# Side-chain replacements in a minibinder against a putative pterin-4-alpha-carbinolamine dehydratase

The target is a putative pterin-4-alpha-carbinolamine dehydratase. The site considered here comprises one face of a helix, a neighbouring strand and the loop that follows it.

Target sequence: MELTDKRCAPCEGGTPPLSGEEAQSLLQELNASAEAQKTPWTVTADERQLKKGFKLKNFVEAVDFVNRIKDVAEEESHHPDLEVGYGKVVVRLTTHAIGGLSENDFILAAKIDALRS

Starting minibinder, 83 residues: MSDDDLDRMLRVFLREIRTWSPSEEIVLGIRDGWVRLRWARPGDPDSLRSSWAALFSNDDGDDAEIRAFIRRLRERRRARAAS

Structure prediction before any mutation:
Amino acid sequence: MELTDKRCAPCEGGTPPLSGEEAQSLLQELNASAEAQKTPWTVTADERQLKKGFKLKNFVEAVDFVNRIKDVAEEESHHPDLEVGYGKVVVRLTTHAIGGLSENDFILAAKIDALRS
Amino acid sequence: MSDDDLDRMLRVFLREIRTWSPSEEIVLGIRDGWVRLRWARPGDPDSLRSSWAALFSNDDGDDAEIRAFIRRLRERRRARAAS
């Protein structure tokens, strides 16, 4: 089952974050599907965030991309932190309720990558 | 945050920075409940933060609070350069 075929599920604050090994396994799966973009997702050094930078032609295209991300995030009830600049969007994902990464972060990342096809 | 608020913020941001020089690249950070501006250049200390409520508290149709917020980052750089 591909990550894009999954749905985000509620994550309660008592749930432990993914281990580094679990996060790396999901990262490998996620980045296998990102070949056409040639920019992989990375896990931050503290292992609490999943991050990717997207390059766009200009600021208008960056804004359009952010609006599409918003639509997916609303549908999944899971929201990224975003940084928007000229021709650039940086997406950061974490599960705030557990203070780290969950499978939801990887599911949403895969769906965001799919917006670029 | 509401769909309309995000789109409106982004459109005002685009209009405001359209005429800025390439050396004046800024980054708009979007978080639950908050908006942040910073210079894209690494190591620049200037950063401004505001809530959505404050930016949209006065709907006078010209987006004055939003435009002032964006312009304040530029003004802060100018003030630092003068000191």
């Amino acid at each position: 089952m591909e990550l894009t075929d999954k749905r985000c599920a509620p994550c309660e604050g008592g749930t432990p974050p993914l281990s580094g090994e679990e996060a790396q396994s999901l990262l490998q799966e996620l980045n296998a599907s990102a070949e056409a973009q040639k920019t992989p997702w990375t896990v931050t050094a503290d292992e609490r965030q999943l991050k990717k930078g997207f390059k766009l032609k200009n600021f208008v295209e960056a804004v359009d991309f952010v609006n599409r991300i918003k639509d997916v995030a609303e549908e999944e009830s899971h929201h990224p932190d975003l940084e928007v600049g000229y021709g650039k969007v940086v997406v950061r994902l974490t599960t705030h309720a557990i203070g780290g990464l969950s499978e939801n972060d990887f599911i949403l990342a895969a769906k965001i990558d799919a917006l670029r096809s | 945050m509401s769909d309309d608020d995000l789109d409106r913020m982004l459109r005002v941001f685009l209009r405001e920075i359209r005429t800025w020089s390439p050396s004046e690249e800024i980054v708009l950070g979007i978080r639950d409940g908050w908006v942040r501006l910073r210079w894209a250049r690494p190591g620049d200390p200037d950063s401004l933060r505001s809530s959505w409520a404050a930016l949209f508290s006065n709907d006078d149709g010209d987006d004055a609070e939003i435009r002032a917020f964006i312009r304040r980052l530029r003004e802060r750089r100018r003030a630092r350069a003068a000191s």

The target helix presents nonpolar F59, V60, V63 and V66, followed by polar N67, K70 and E74. The strand contributes D81 to G85 and leads into Y86. The binder lays its first helix against the target helix and pairs its first strand with the target strand. All structures and outcomes described here are computational predictions, not measurements. Each variant is built on and compared with the current lead, initially the starting design.

## Contacts across the helix and strands

The variant I26L/R38Y alters two binder strands. I26 grazes target V84 and G85, while R38, on the second strand, forms a salt bridge with target E83. The variant underperforms the current lead by a wide margin in silico. No reliable binding pose emerges; the lost charge pair may be responsible, but this comparison cannot separate the replacements.

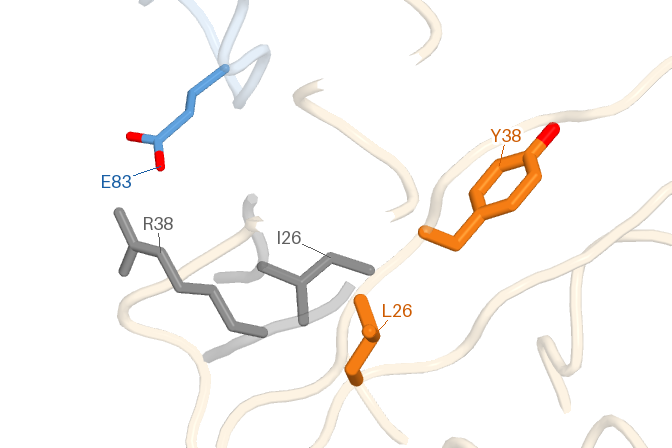
I26L/R38Y overlaid on the lead's pose near target E83, with old side chains in gray, new ones in orange and target residues in blue. Each close-up shows one of several predicted models, with close polar atoms joined by dashes; the text follows the consensus of the predictions, so the two can differ.

In D3Q/E25Y, binder D3 starts out salt-bridged to target K70 and close to the like charge of E74, and binder loop residue E25 lightly touches target Y86. This pair greatly underperforms in silico. Its placement is uncertain, so no new contacts are available to explain the result.

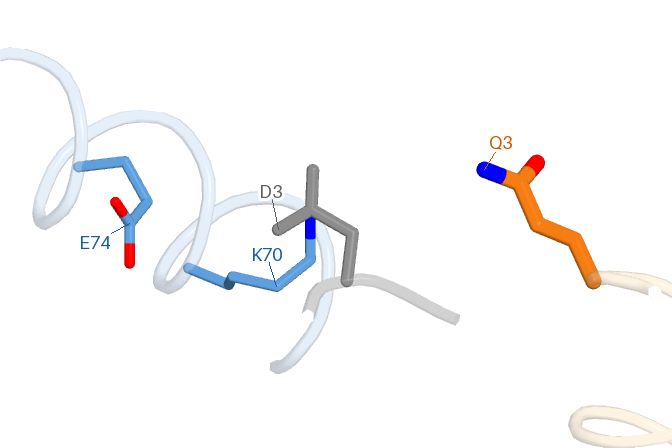
D3Q superimposed on the lead's pose beside target K70 and E74.

F13P replaces a ring in the binder's first helix that rests against target F59. In silico it underperforms severely, and the complex is no longer predicted with confidence. Proline removes both the aromatic surface and a backbone hydrogen-bond donor, so packing and helix geometry probably suffer together.

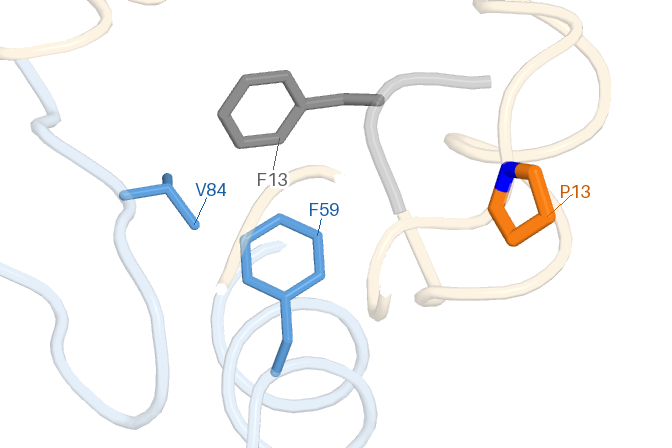
F13P overlaid on the lead's pose with target F59 and V84.

On the same helix, D7L/L14Q changes an aspartate hydrogen-bonded to target N67 and a leucine lying against target F59. The variant underperforms heavily, with no dependable pose. Polar glutamine may suit the aromatic patch poorly, although the loss of the hydrogen bond could also contribute.

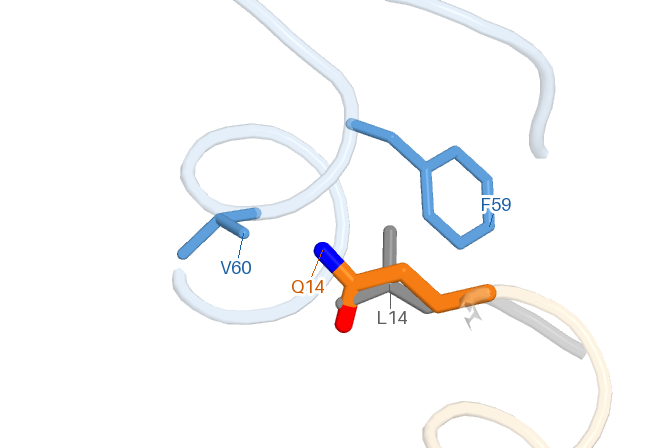
L14Q placed on the lead's pose near target F59 and V60.

I30V shortens a binder strand residue whose backbone hydrogen-bonds to that of target L82. The result is a large underperformance in silico, without a settled pose. Valine can make the same backbone bond, which suggests that the extra carbon of isoleucine matters for packing, either against the target or within the binder.

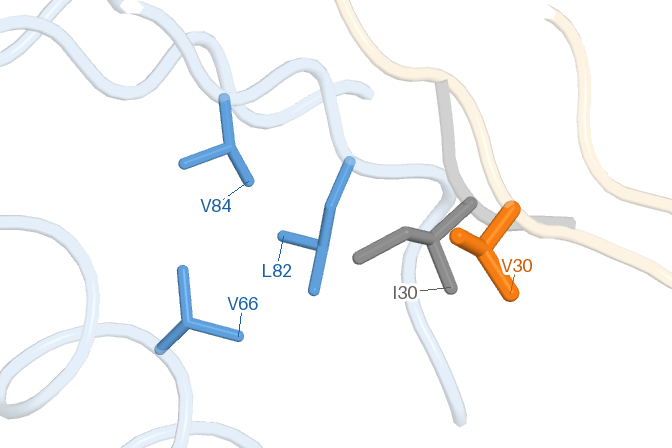
I30V overlaid on the lead's pose among target V66, L82 and V84.

Taken alone, R38Y replaces the binder arginine that pairs with target E83. It underperforms sharply and cannot be reliably placed. Neutral tyrosine cannot form the salt bridge, a plausible cause, and this replacement could by itself account for the behaviour of I26L/R38Y.

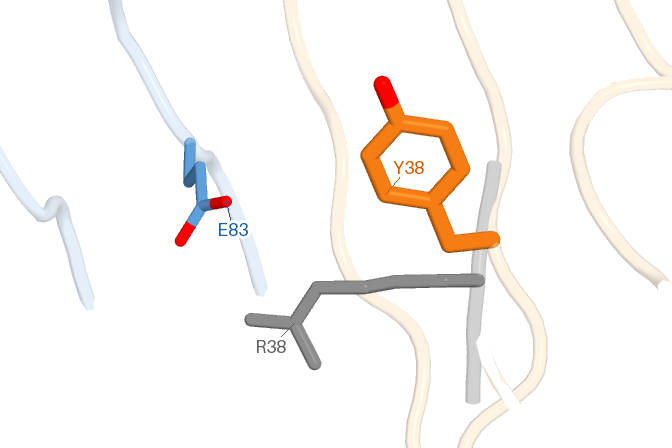
R38Y superimposed on the lead's pose opposite target E83.

D3E/R38Y combines that replacement with a lengthening of the binder acid paired with target K70. Again the variant underperforms greatly in silico and lacks a credible pose. Glutamate at position 3 does not rescue R38Y, and its own effect remains unknown.

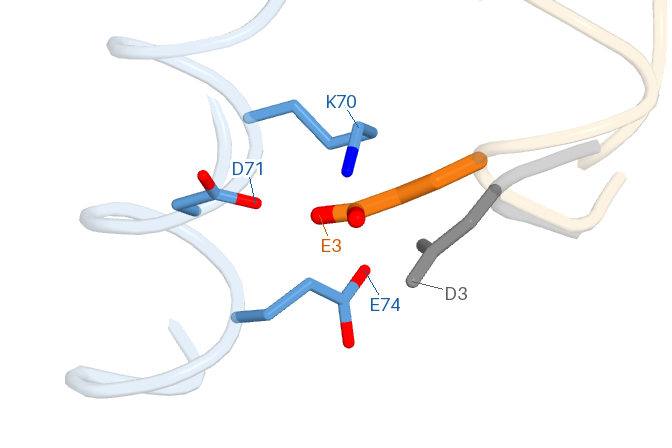
D3E overlaid on the lead's pose with target K70, D71 and E74.

D7W/E25Y puts aromatic rings where the binder hydrogen-bonds to target N67 and brushes target Y86. The computed outcome is a severe underperformance, with the binding geometry unresolved. Tryptophan may crowd the target helix, but E25Y, present in an earlier unfavourable pair, is also a candidate.

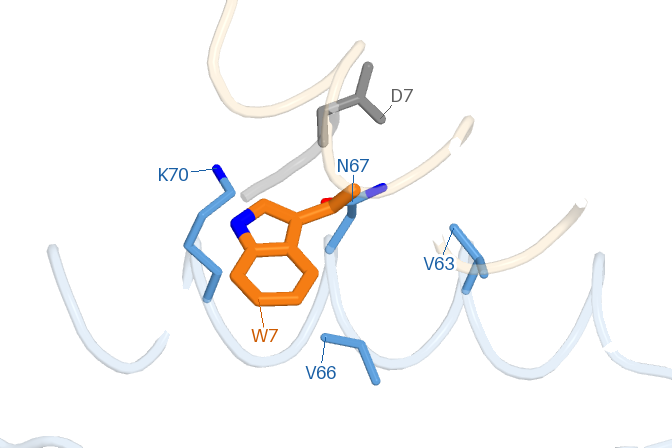
D7W placed on the lead's pose facing target V63, V66, N67 and K70.

L6Q/I30V changes the binder leucine lying along target K70 together with the strand residue paired with target L82. It too underperforms by a wide margin and yields no trustworthy pose. Because I30V does so alone, little can be inferred about glutamine at position 6.

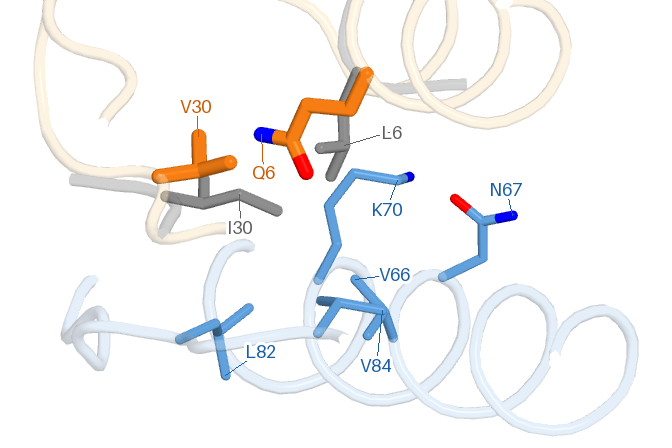
L6Q/I30V overlaid on the lead's pose near target V66, N67, K70, L82 and V84.

D3A/D7E alters the binder aspartates that engage target K70 and N67, the former also sitting near target E74. This variant outperforms the starting design in silico and becomes the current lead. A3 keeps contact with K70 without a salt bridge, and E7 only skims N67. Farther away, binder L14, I17 and E25 gain packing against target V63, F59 and Y86, respectively. Relief of repulsion near E74 may let the helix seat better, although neither replacement can be credited separately.

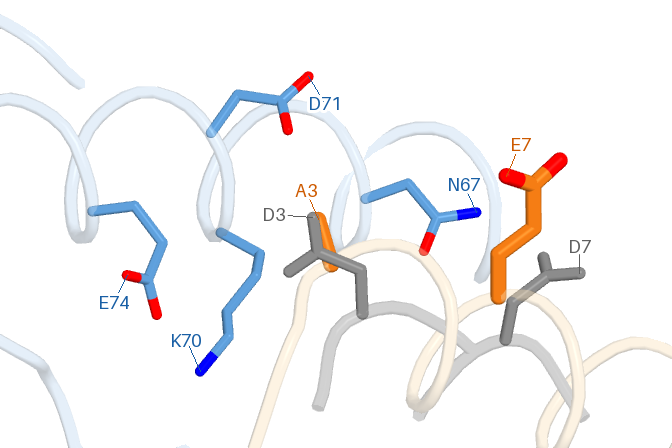
D3A/D7E beside target N67, K70, D71 and E74.

## The paired strand and the adjoining helix

I26Q replaces a binder strand residue in marginal contact with target F59, V84, G85 and Y86. Against the new lead it underperforms drastically in silico, leaving no well-defined complex. A polar amide is probably costly in this largely nonpolar corner, even though the original contacts are light.

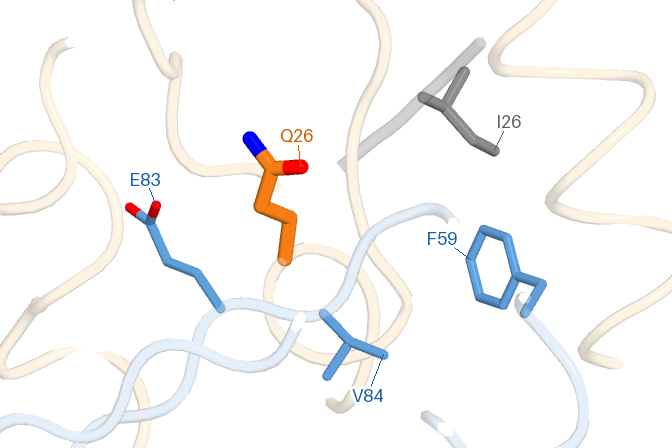
I26Q superimposed on the lead's pose with target F59, E83 and V84.

E7A truncates the binder glutamate that skims target N67. The variant performs about level with the current lead, which retains E7. Alanine touches N67 just as lightly, suggesting that neither charge nor length at position 7 contributes much in this background.

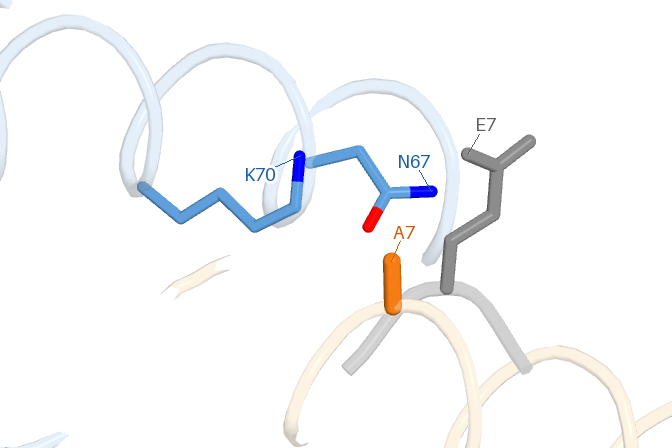
E7A next to target N67 and K70.

V27Y enlarges a binder strand residue that lies against target E83. In silico the variant underperforms greatly, and its pose is uncertain. The ring may be too bulky, or the strand may benefit from β-branched valine; the contacts do not settle the matter.

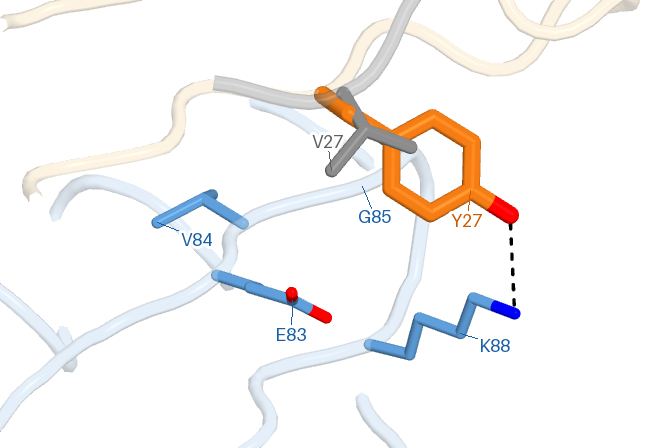
V27Y with target E83, V84, G85 and K88.

G29E adds a side chain where the binder strand makes only glancing contact with target L82 and E83. It outperforms the current lead in silico and is carried forward. E29 now sits near the like charge of E83, and binder R31 and R36 lose their salt bridges to that residue, so the contacts do not explain the gain. One possibility is that replacing flexible glycine steadies the strand.

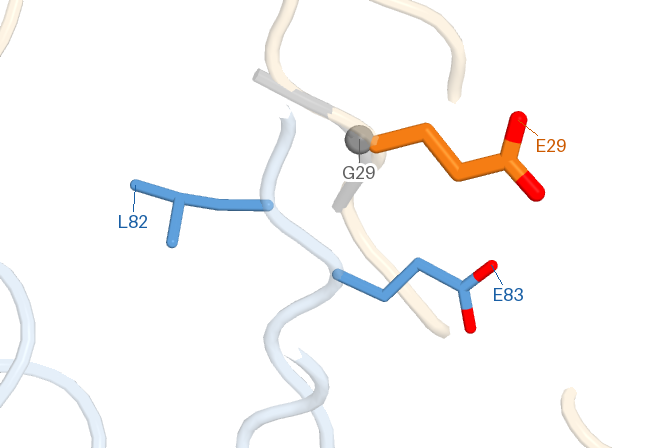
G29E across from target L82 and E83.

L28Y changes the binder residue whose backbone pairs with target V84. The variant underperforms by a large margin in silico. Tyrosine preserves the backbone bond and presses against target F59 and V84, but binder F13 loses its contact with F59. The new ring probably displaces F13, showing how added contact can come at the expense of existing packing.

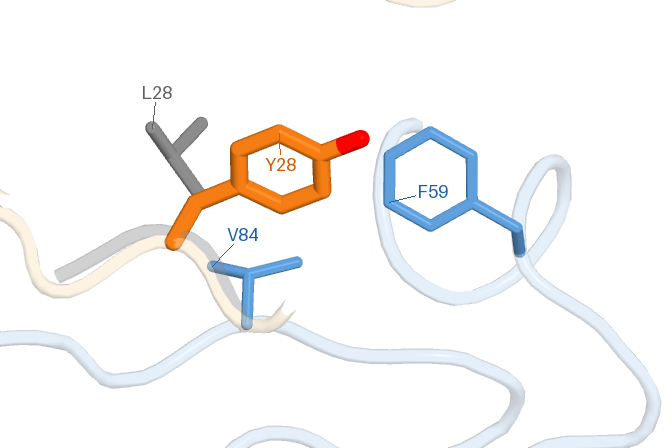
L28Y beside target F59 and V84.

## The flanks of the interface

A3Y/L6E alters the start of the binder helix, where A3 now touches target K70 and E74 and L6 rests on K70. This combination underperforms heavily. Y3 keeps both neighbours, but E6 finds no stable partner, and binder L14 loses target V63 even as binder E29 gains contact with target E83. Leucine's packing along the lysine chain may be worth more than an opposite charge, though the bulky tyrosine could also shift the helix.

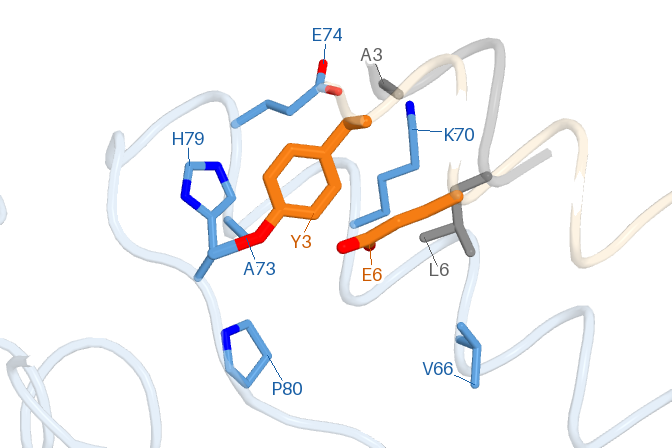
A3Y/L6E among target V66, K70, A73, E74, H79 and P80.

E25M/I30K replaces the binder loop glutamate, at this stage only brushing target Y86, and the isoleucine that both packs and pairs with target L82. In silico it underperforms severely, with no reliable placement. A charge beside nonpolar L82 is the likelier cause, given the sensitivity to I30V, but methionine is not tested alone.

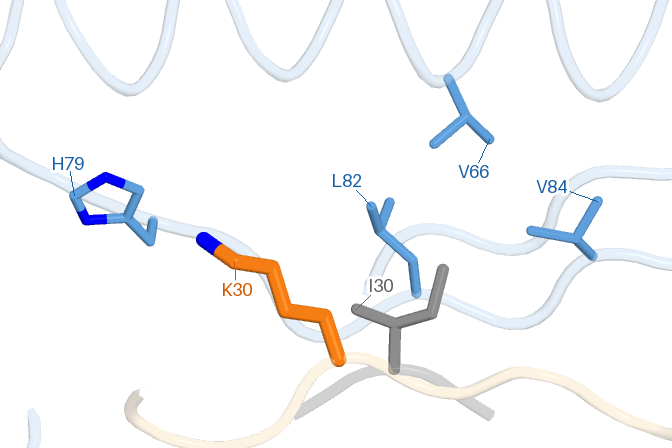
I30K overlaid on the lead's pose near target V66, H79, L82 and V84.

E25R/I26P changes the same loop residue near target Y86 and its neighbour, which loosely contacts target F59 and V84 to Y86. The pair outperforms the current lead in silico and is retained. R25 now lies against Y86 and P26 against F59, while packing against target E83 passes from binder V27 to E29. Arginine often interacts favourably with aromatic rings, and proline may fix the entry to the strand without the polarity of glutamine. Their separate contributions are unknown.

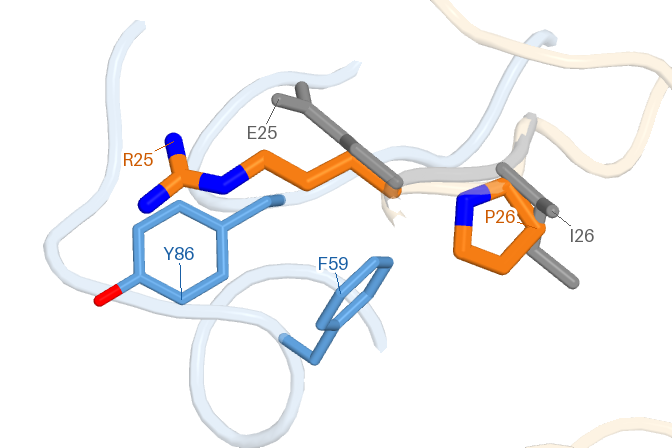
E25R/I26P with target F59 and Y86.

## The interface as a whole

The best design carries D3A/D7E/E25R/I26P/G29E. It far outperforms the starting design in silico, and its interface is confidently predicted.

Final sequence: MSADDLERMLRVFLREIRTWSPSERPVLEIRDGWVRLRWARPGDPDSLRSSWAALFSNDDGDDAEIRAFIRRLRERRRARAAS

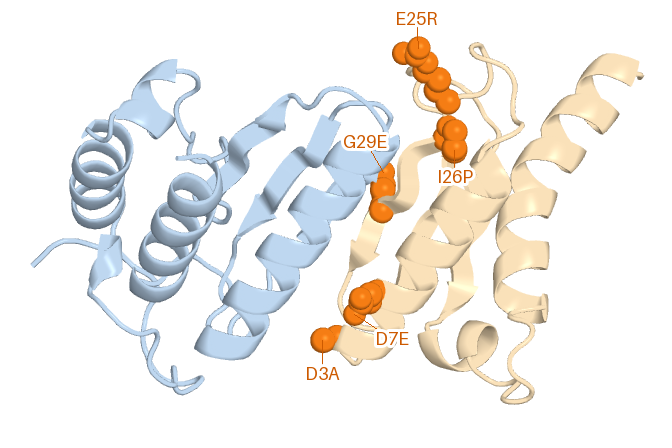
The whole final complex, with the target pale blue, the binder pale orange and the side chains that differ from the start as orange spheres.

Against the target helix, the predictions favour a nonpolar binder face: L10 on target V63 and V66, and F13, L14, I17 and P26 around target F59. At the polar end, they favour binder A3 and L6 against target K70, with either glutamate or alanine at position 7.

Along the target strand, the favoured arrangement pairs the backbones of binder L28 and I30 with target V84 and L82, and has glutamate rather than glycine between them. Binder arginines complete the interface, with R31 at target D81, R38 at target E83 and R25, tested only alongside P26, at target Y86.

The predictions disfavour proline at binder position 13, glutamine at 26, tyrosine at 27, 28 or 38, and even a small truncation at 30. Polar or charged residues at 6, 14 and 30 are also suspect, although that evidence comes only from paired replacements.